Substitutions in a minibinder against an actinomycete N-acetyltransferase

The target was an N-acetyltransferase from Actinomycetes.

Target sequence: MRVKRLGEDDWRQLRDIRLRSLTEDHPVLASLEREQGFKESHWRMRLRGSPWFVATHNRRTVGLMSVIQEPGTPADERHVVGLWVAPEMRGKGVGESLLGAAADEALSDGAVRLTSWLLDGDHPAQDVLEAAGFTPSGVRMPVPRDRSLTEERWTRELGA

Starting binder sequence: MSDEEHEEELRGLNAKEANKKIAETVTAMAKALPKKEFEKAVKRYKKVIERVFGKDDKDLVDFLEELIDIARARLVEEMQ

This is the structural model for those sequences.
Amino acid sequence: MRVKRLGEDDWRQLRDIRLRSLTEDHPVLASLEREQGFKESHWRMRLRGSPWFVATHNRRTVGLMSVIQEPGTPADERHVVGLWVAPEMRGKGVGESLLGAAADEALSDGAVRLTSWLLDGDHPAQDVLEAAGFTPSGVRMPVPRDRSLTEERWTRELGA
Amino acid sequence: MSDEEHEEELRGLNAKEANKKIAETVTAMAKALPKKEFEKAVKRYKKVIERVFGKDDKDLVDFLEELIDIARARLVEEMQ
């Protein structure tokens, strides 16, 4: 199992794993129907606009993650989005490896803190965040697209 | 900051640079403005993005506006 940063020419790999993640898990901030309609140029734009990382195992893509500067947050923070691990690879350190790459990317950008949203009740995701050194921040809010759900912002301090 | 000043900050930026600048700008708007004025400022800022990038790169405009819409939704929630 290896983690690598995608280049723009890897847009098919990004598209395929992203659409699989939306088909198998329905993240509350994304829509499978909308993203199924994206053309090559849109996927290339995502790769130009933000760093994307994949995990590969036996030549198959089994995990995905990106790191962004989330608007509304301090400039020395970076935020994990799109984190997904294929069910057959869960519990094997893939999520933790992806979060390690997120931390390295954040440090290279000069950030001192990495954040992620955790959906209330998602115990497997909580276990991954804890293993990767995240702790709950206590900041909780309704999910913007589904106010019946609550998420908590988790943080990891990045050492100097 | 005026629309013209925002246009100048965005002119010539690639996707990664624009993403970062927009995150900084929307953050500043959220800190400086009450909810109603924030939503108006974001709306005006999206039109600036369309003017700067829209003739040459519709995918960039779509990408940047998607980020803004997610951020706006979370920031408005925090203002409640």

All structures and binding outcomes here are computed predictions, with no laboratory measurement behind them.

Mutant 1. E66→D shortened a glutamate on the binder's helix 4 that formed salt bridges with the target's R34 and R46 and lay near its E35. Predicted affinity fell steeply relative to the starting design, which served as the reference. The mutant could not be placed on the target with confidence. Aspartate has the same charge but one methylene less, so the two arginines may have been beyond its reach.

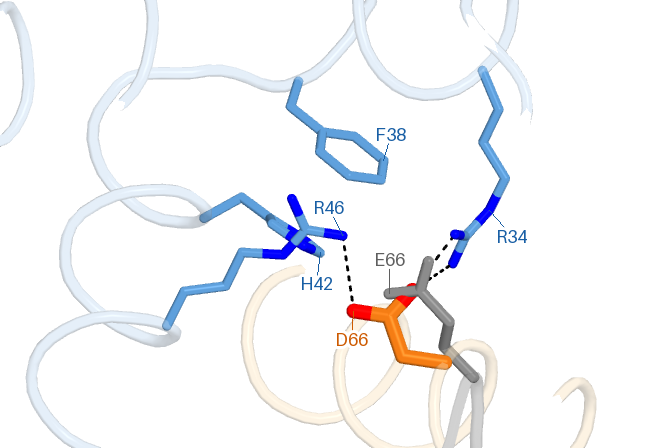
E66→D with the target's R34, F38, H42 and R46, showing the old side chain in gray, the new one in orange and target residues in blue. The close-ups each come from a single predicted structure, whose polar contacts are dashed; the discussion ignores those that don't recur across predictions.

Mutant 2. R74→M replaced a helix 4 arginine that paired with the target's E70 and E151 while resting against its W117, M141 and P144. The substitution was predicted to be severely damaging, and no reliable binding mode emerged. Methionine can imitate the long aliphatic stem of arginine but not its charged tip, which suggested that nonpolar contact alone was insufficient here.

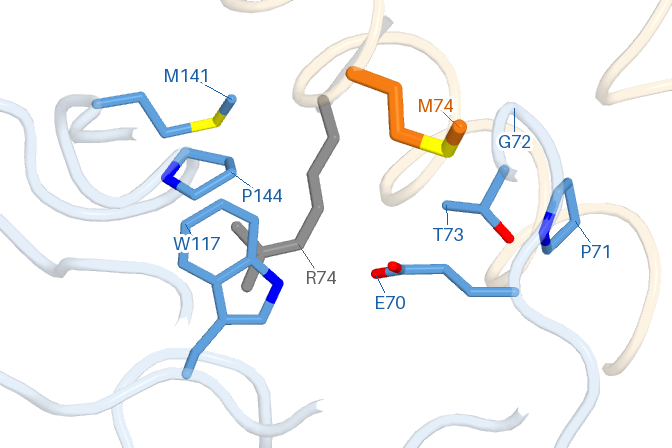
R74→M, overlaid on the earlier design's pose, with the target's E70, P71, G72, T73, W117, M141 and P144.

Mutant 3. A23→E put a longer, acidic side chain on the binder's helix 2, where alanine lay against P71 in a target loop. This mutant scored far below the reference, and its position on the target was uncertain. A methyl group suits a close approach to a proline ring, whereas glutamate probably needed more room and more water than the spot offered.

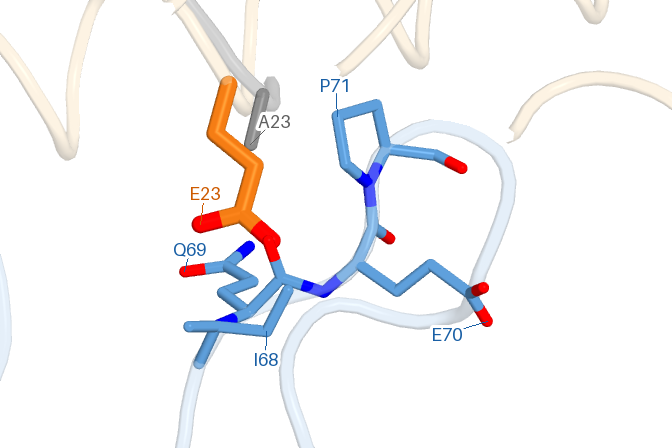
A23→E, overlaid on the earlier design's pose, with the target's I68, Q69, E70 and P71.

Mutant 4. F63→R exchanged a helix 4 aromatic ring that covered M45, R46 and G49 on a target helix. Predicted affinity decreased sharply, leaving no dependable model of the complex. The likely cost was twofold: a hydrophobic partner for the target's M45 was removed, and a positive charge was introduced near its R46.

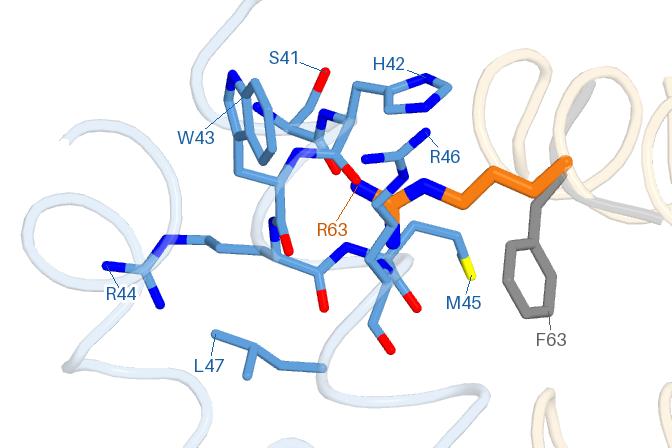
F63→R, overlaid on the earlier design's pose, with target residues S41 through L47.

Mutant 5. A23→R placed a long, basic side chain at the binder alanine that touched the target's P71. It was predicted to weaken binding greatly, and again the binder had no well-defined placement. Since glutamate had fared the same way, the sign of the charge was unlikely to be the problem. Bulk, or the burial of any charge against this loop, better explained both results.

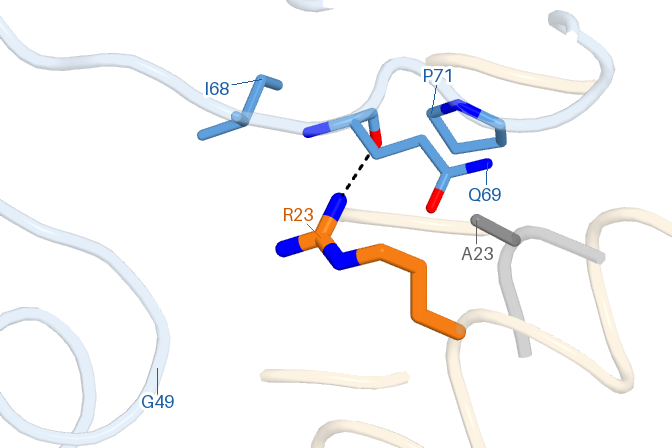
A23→R with the target's G49, I68, Q69 and P71.

Mutant 6. R74→A cut back to a methyl group the binder arginine that bridged the target's E70 and E151 and leaned on W117, M141 and P144. The result was a large fall in predicted affinity, with no trustworthy docked structure. Alanine could supply neither the ion pairs nor much contact surface, so this mutant supported the importance of the side chain without separating its two roles.

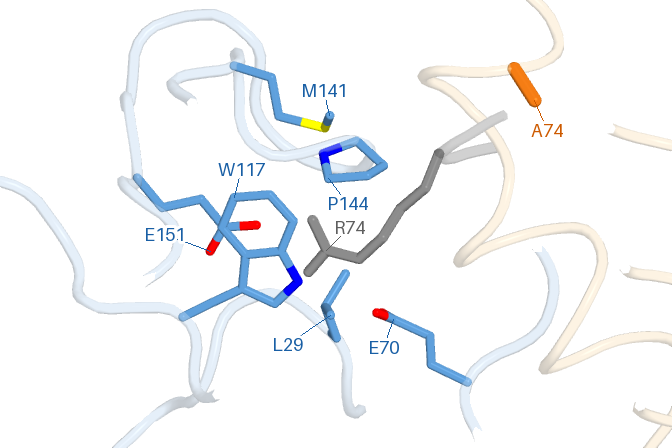
R74→A, overlaid on the earlier design's pose, with the target's L29, E70, W117, M141, P144 and E151.

Mutant 7. A15→V enlarged a helix 2 residue of the binder that touched the target's R48. The substitution was predicted to be tolerated, scoring about level with the reference, and was not kept. Valine reached the target's M45 and G49 as well as R48, but the binder's N19 lost its hydrogen bond to the G49 backbone. The added packing and the lost bond may have offset each other.

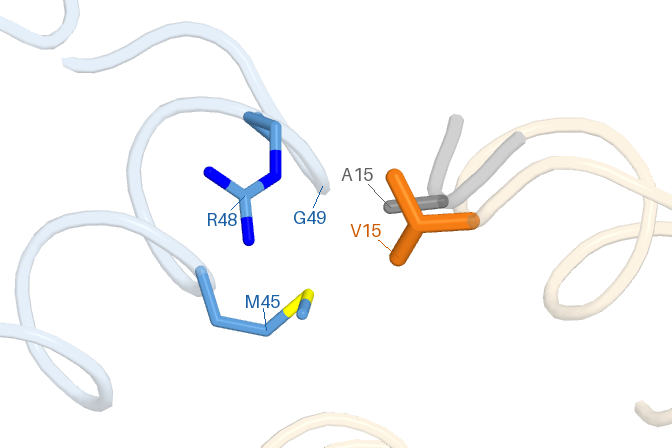
A15→V with the target's M45, R48 and G49.

Mutant 8. D59→Q lengthened and neutralized a helix 4 aspartate that sat against the target's S41 and hydrogen-bonded to it. Predicted affinity fell a long way, and the arrangement of the two proteins became uncertain. Glutamine can also form hydrogen bonds, so the short reach of aspartate, or its negative charge beside an arginine-rich target helix, probably mattered.

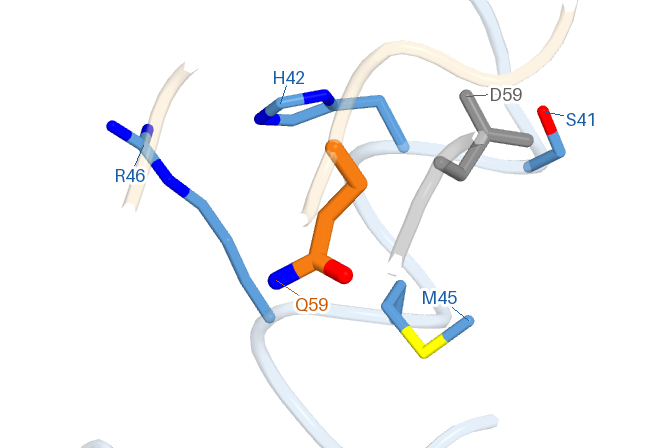
D59→Q with the target's S41, H42, M45 and R46.

Mutant 9. R74→L set a branched hydrophobic residue in place of the binder arginine held between the target's acidic E70 and E151 and its W117, M141 and P144. The mutant scored well below the reference, a large loss that came without a credible bound structure. Leucine might have suited the nonpolar part of the site, but like methionine and alanine it offered the glutamates nothing.

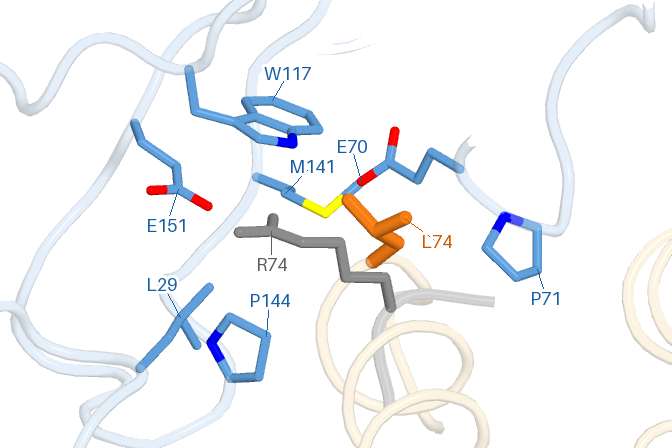
R74→L, overlaid on the earlier design's pose, with the target's L29, E70, P71, W117, M141, P144 and E151.

Mutant 10. K16→E reversed the charge of a helix 2 lysine that lay close to the target's positively charged R5. Predicted affinity rose, and this mutant became the reference. The binder's E16 formed a salt bridge with R5 and a main-chain hydrogen bond with the target's R48, although it also came near the acidic E105. Elsewhere, the binder's K20 paired with the target's D109, its D57 paired with R48, and its E66 was no longer close to E35. Turning a repulsion into an attraction was the likeliest source of the gain, perhaps helped by these wider adjustments.

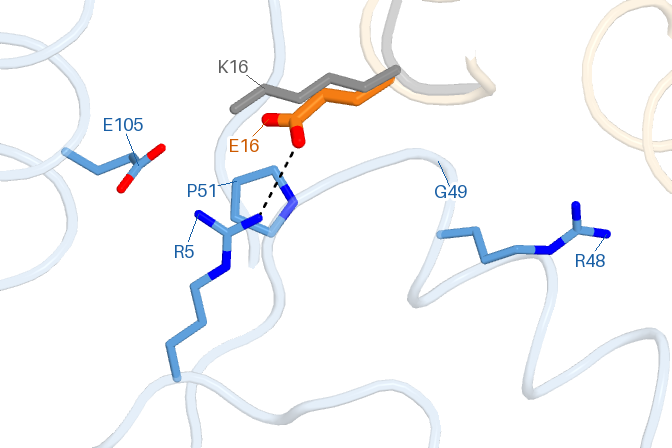
K16→E with the target's R5, R48, G49, P51 and E105.

Mutant 11. R74→H was made in the new reference, where the binder's arginine paired with the target's E151 and lay against W117 and P144. Predicted affinity decreased, though less than with the earlier replacements at this position, and the substitution was dropped. Histidine contacted W117, M141 and P144 and made a hydrogen bond to E151, while the binder's L75 lost touch with the target's P71. A polar ring apparently preserved part of arginine's role, but a hydrogen bond was probably a poor exchange for the salt bridge.

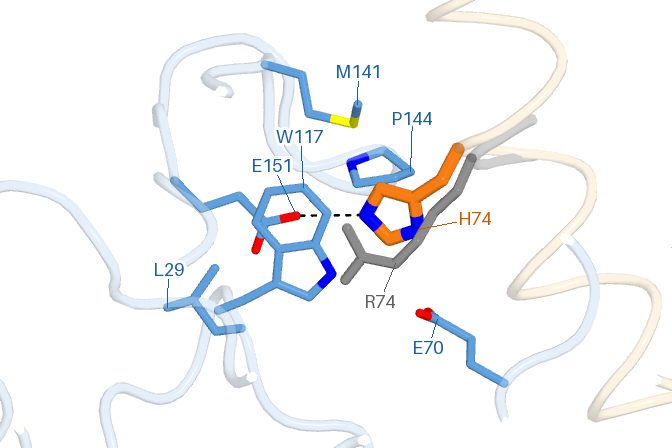
R74→H with the target's L29, E70, W117, M141, P144 and E151.

Mutant 12. F63→I swapped the binder's ring over the target's M45, R46 and G49 for a smaller, branched aliphatic side chain. Predicted affinity increased greatly, and the mutant, carrying K16→E + F63→I, became the reference. Isoleucine kept M45 and R46 and exchanged G49 for H42. The binder's D59 also reached H42, its L67 met the target's P71, and its E66 paired with R145 in a target loop. The salt bridge from the binder's D57 to R48 and the contact of its L75 with P71 were lost. A compact hydrophobic residue may have let helix 4 seat more snugly, without the charge that arginine had brought.

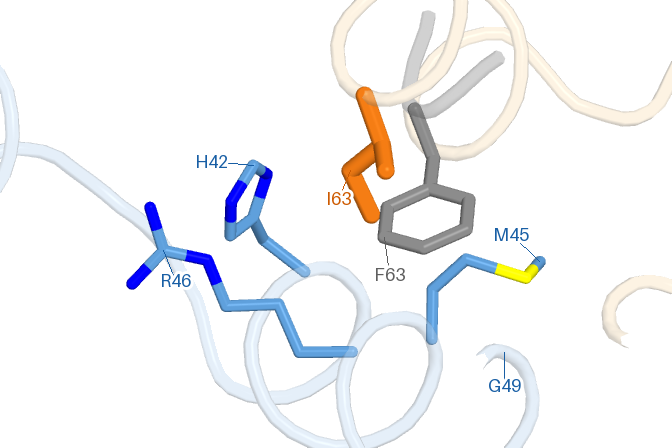
F63→I with the target's H42, M45, R46 and G49.

Mutant 13. E66→D was made again, this time with the binder's glutamate paired to the target's R145 instead of R34 and R46. Predicted affinity was essentially unchanged, and the reference stayed. Aspartate retained the R145 salt bridge, and the binder's I70 gained a contact with the target's P144. The contrast with mutant 1 suggested that the length needed here depended on the partner, with one loop arginine easier to reach than two on helices.

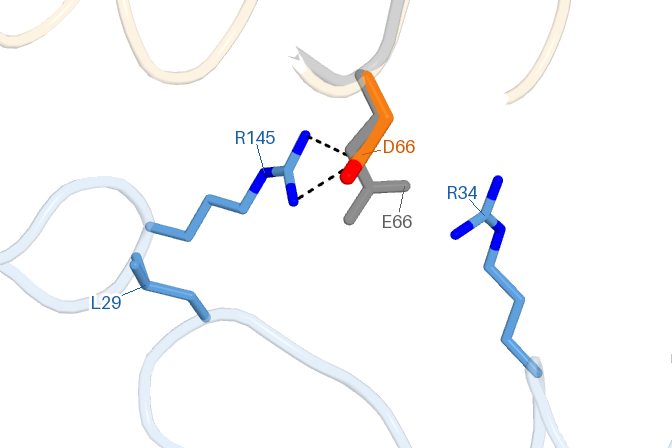
E66→D with the target's L29, R34 and R145.

Mutant 14. A15→T introduced a branched, hydroxyl-bearing residue where the binder's alanine touched the target's R48. This was predicted to be highly damaging. Threonine contacted M45, R48 and G49, just as valine had, so the contacts did not explain the difference. An unpaired hydroxyl could have been costly, but the two mutants were also built on different references.

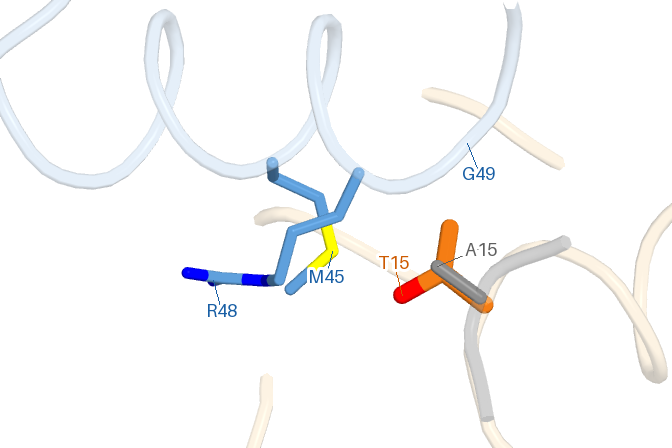
A15→T with the target's M45, R48 and G49.

Mutant 15. K20→L removed the charge from a helix 2 lysine that paired with the target's D109 while lying near its basic R78. The mutant scored far below the reference. Leucine only grazed the target's Q69 and had no substitute for the salt bridge. The attraction to D109 had evidently been worth more than any relief from the repulsion by R78.

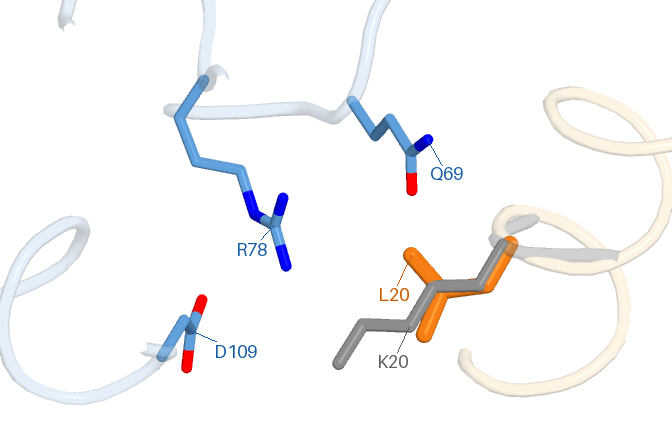
K20→L with the target's Q69, R78 and D109.

Mutant 16. A73→H placed a ring at a helix 4 alanine that rested on P144 in a target loop. A large decrease in predicted affinity followed. Histidine still touched P144, but other contacts shifted: the binder's E66 switched from R145 to R46, its I63 left H42, and its K20 moved away from R78. Its I70 and A71 picked up the target's I68 and E70, respectively. The extra bulk probably pushed helix 4 out of the seating it had gained with isoleucine.

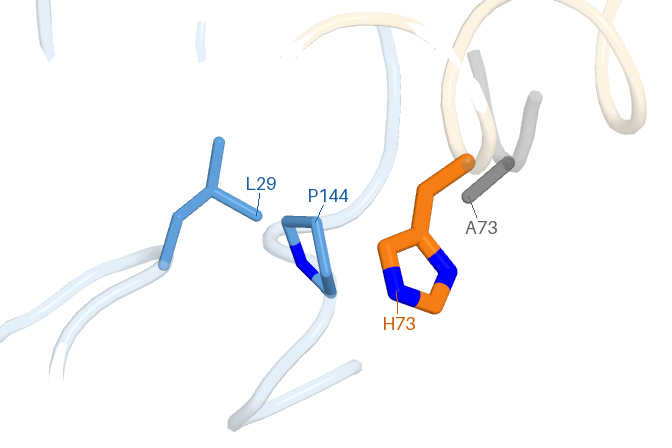
A73→H with the target's L29 and P144.

Mutant 17. R74→F substituted an aromatic ring for the binder arginine, which in this reference bridged the target's E70 and E151 and contacted W117, M141 and P144. The substitution was predicted to weaken binding severely, and no convincing complex was obtained. A ring beside tryptophan and proline is often favorable, but phenylalanine, unlike histidine, could not hydrogen-bond to E151. This again pointed to a need for a polar, preferably positive, tip.

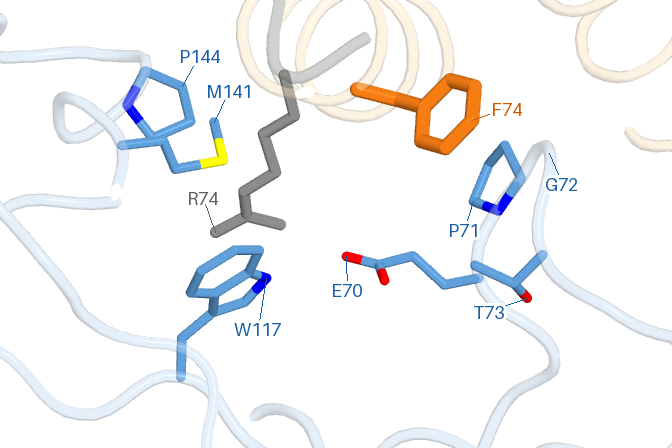
R74→F, overlaid on the earlier design's pose, with the target's E70, P71, G72, T73, W117, M141 and P144.

The best design overall was mutant 12, K16→E + F63→I, which scored far above the start and had a confidently predicted interface.

Final binder sequence: MSDEEHEEELRGLNAEEANKKIAETVTAMAKALPKKEFEKAVKRYKKVIERVFGKDDKDLVDILEELIDIARARLVEEMQ

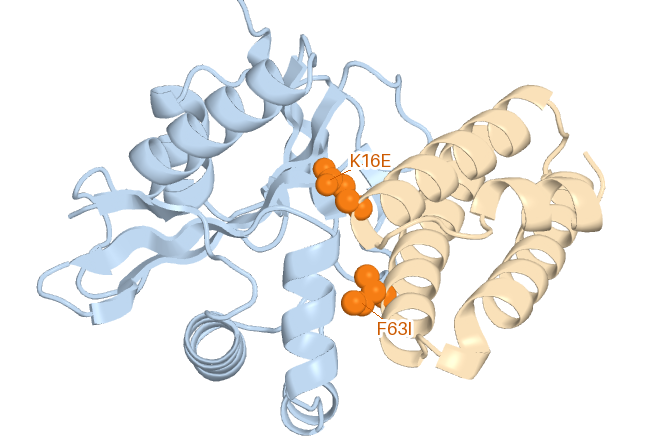
The whole final complex, with the target in pale blue, the binder in pale orange and the side chains that differ from the start as orange spheres.

The predictions favored a binder that met this target with helices 2 and 4 and was anchored by arginine at position 74. That side chain could both pair with the target's E70 and E151 and lie along W117, M141 and P144. Every nonpolar replacement was severely damaging in the models, and histidine was only a partial substitute. At binder position 63, facing the target's H42, M45 and R46, a compact hydrophobic residue was preferred: isoleucine scored far above phenylalanine, and arginine far below it.

Around these positions, the predictions favored matched charges: aspartate at binder position 59 by the target's S41, lysine at 20 for D109, and an acid at 66. Glutamate was the safer acid there, since aspartate was tolerated only with R145 as its partner. Glutamate was also preferred to lysine at 16, although its salt bridge to the target's R5 was absent from the final model, so avoiding a positive charge may have been what counted.

Where the binder approached the target's P71 and P144, the predictions favored alanine, at positions 23 and 73 respectively. Position 15 accepted valine without gain in the starting design, but not threonine in the improved one. The changes to avoid were bulky or charged side chains against those prolines, a positive charge facing the target's R46, and the loss of charge at binder positions 20, 59 or 74.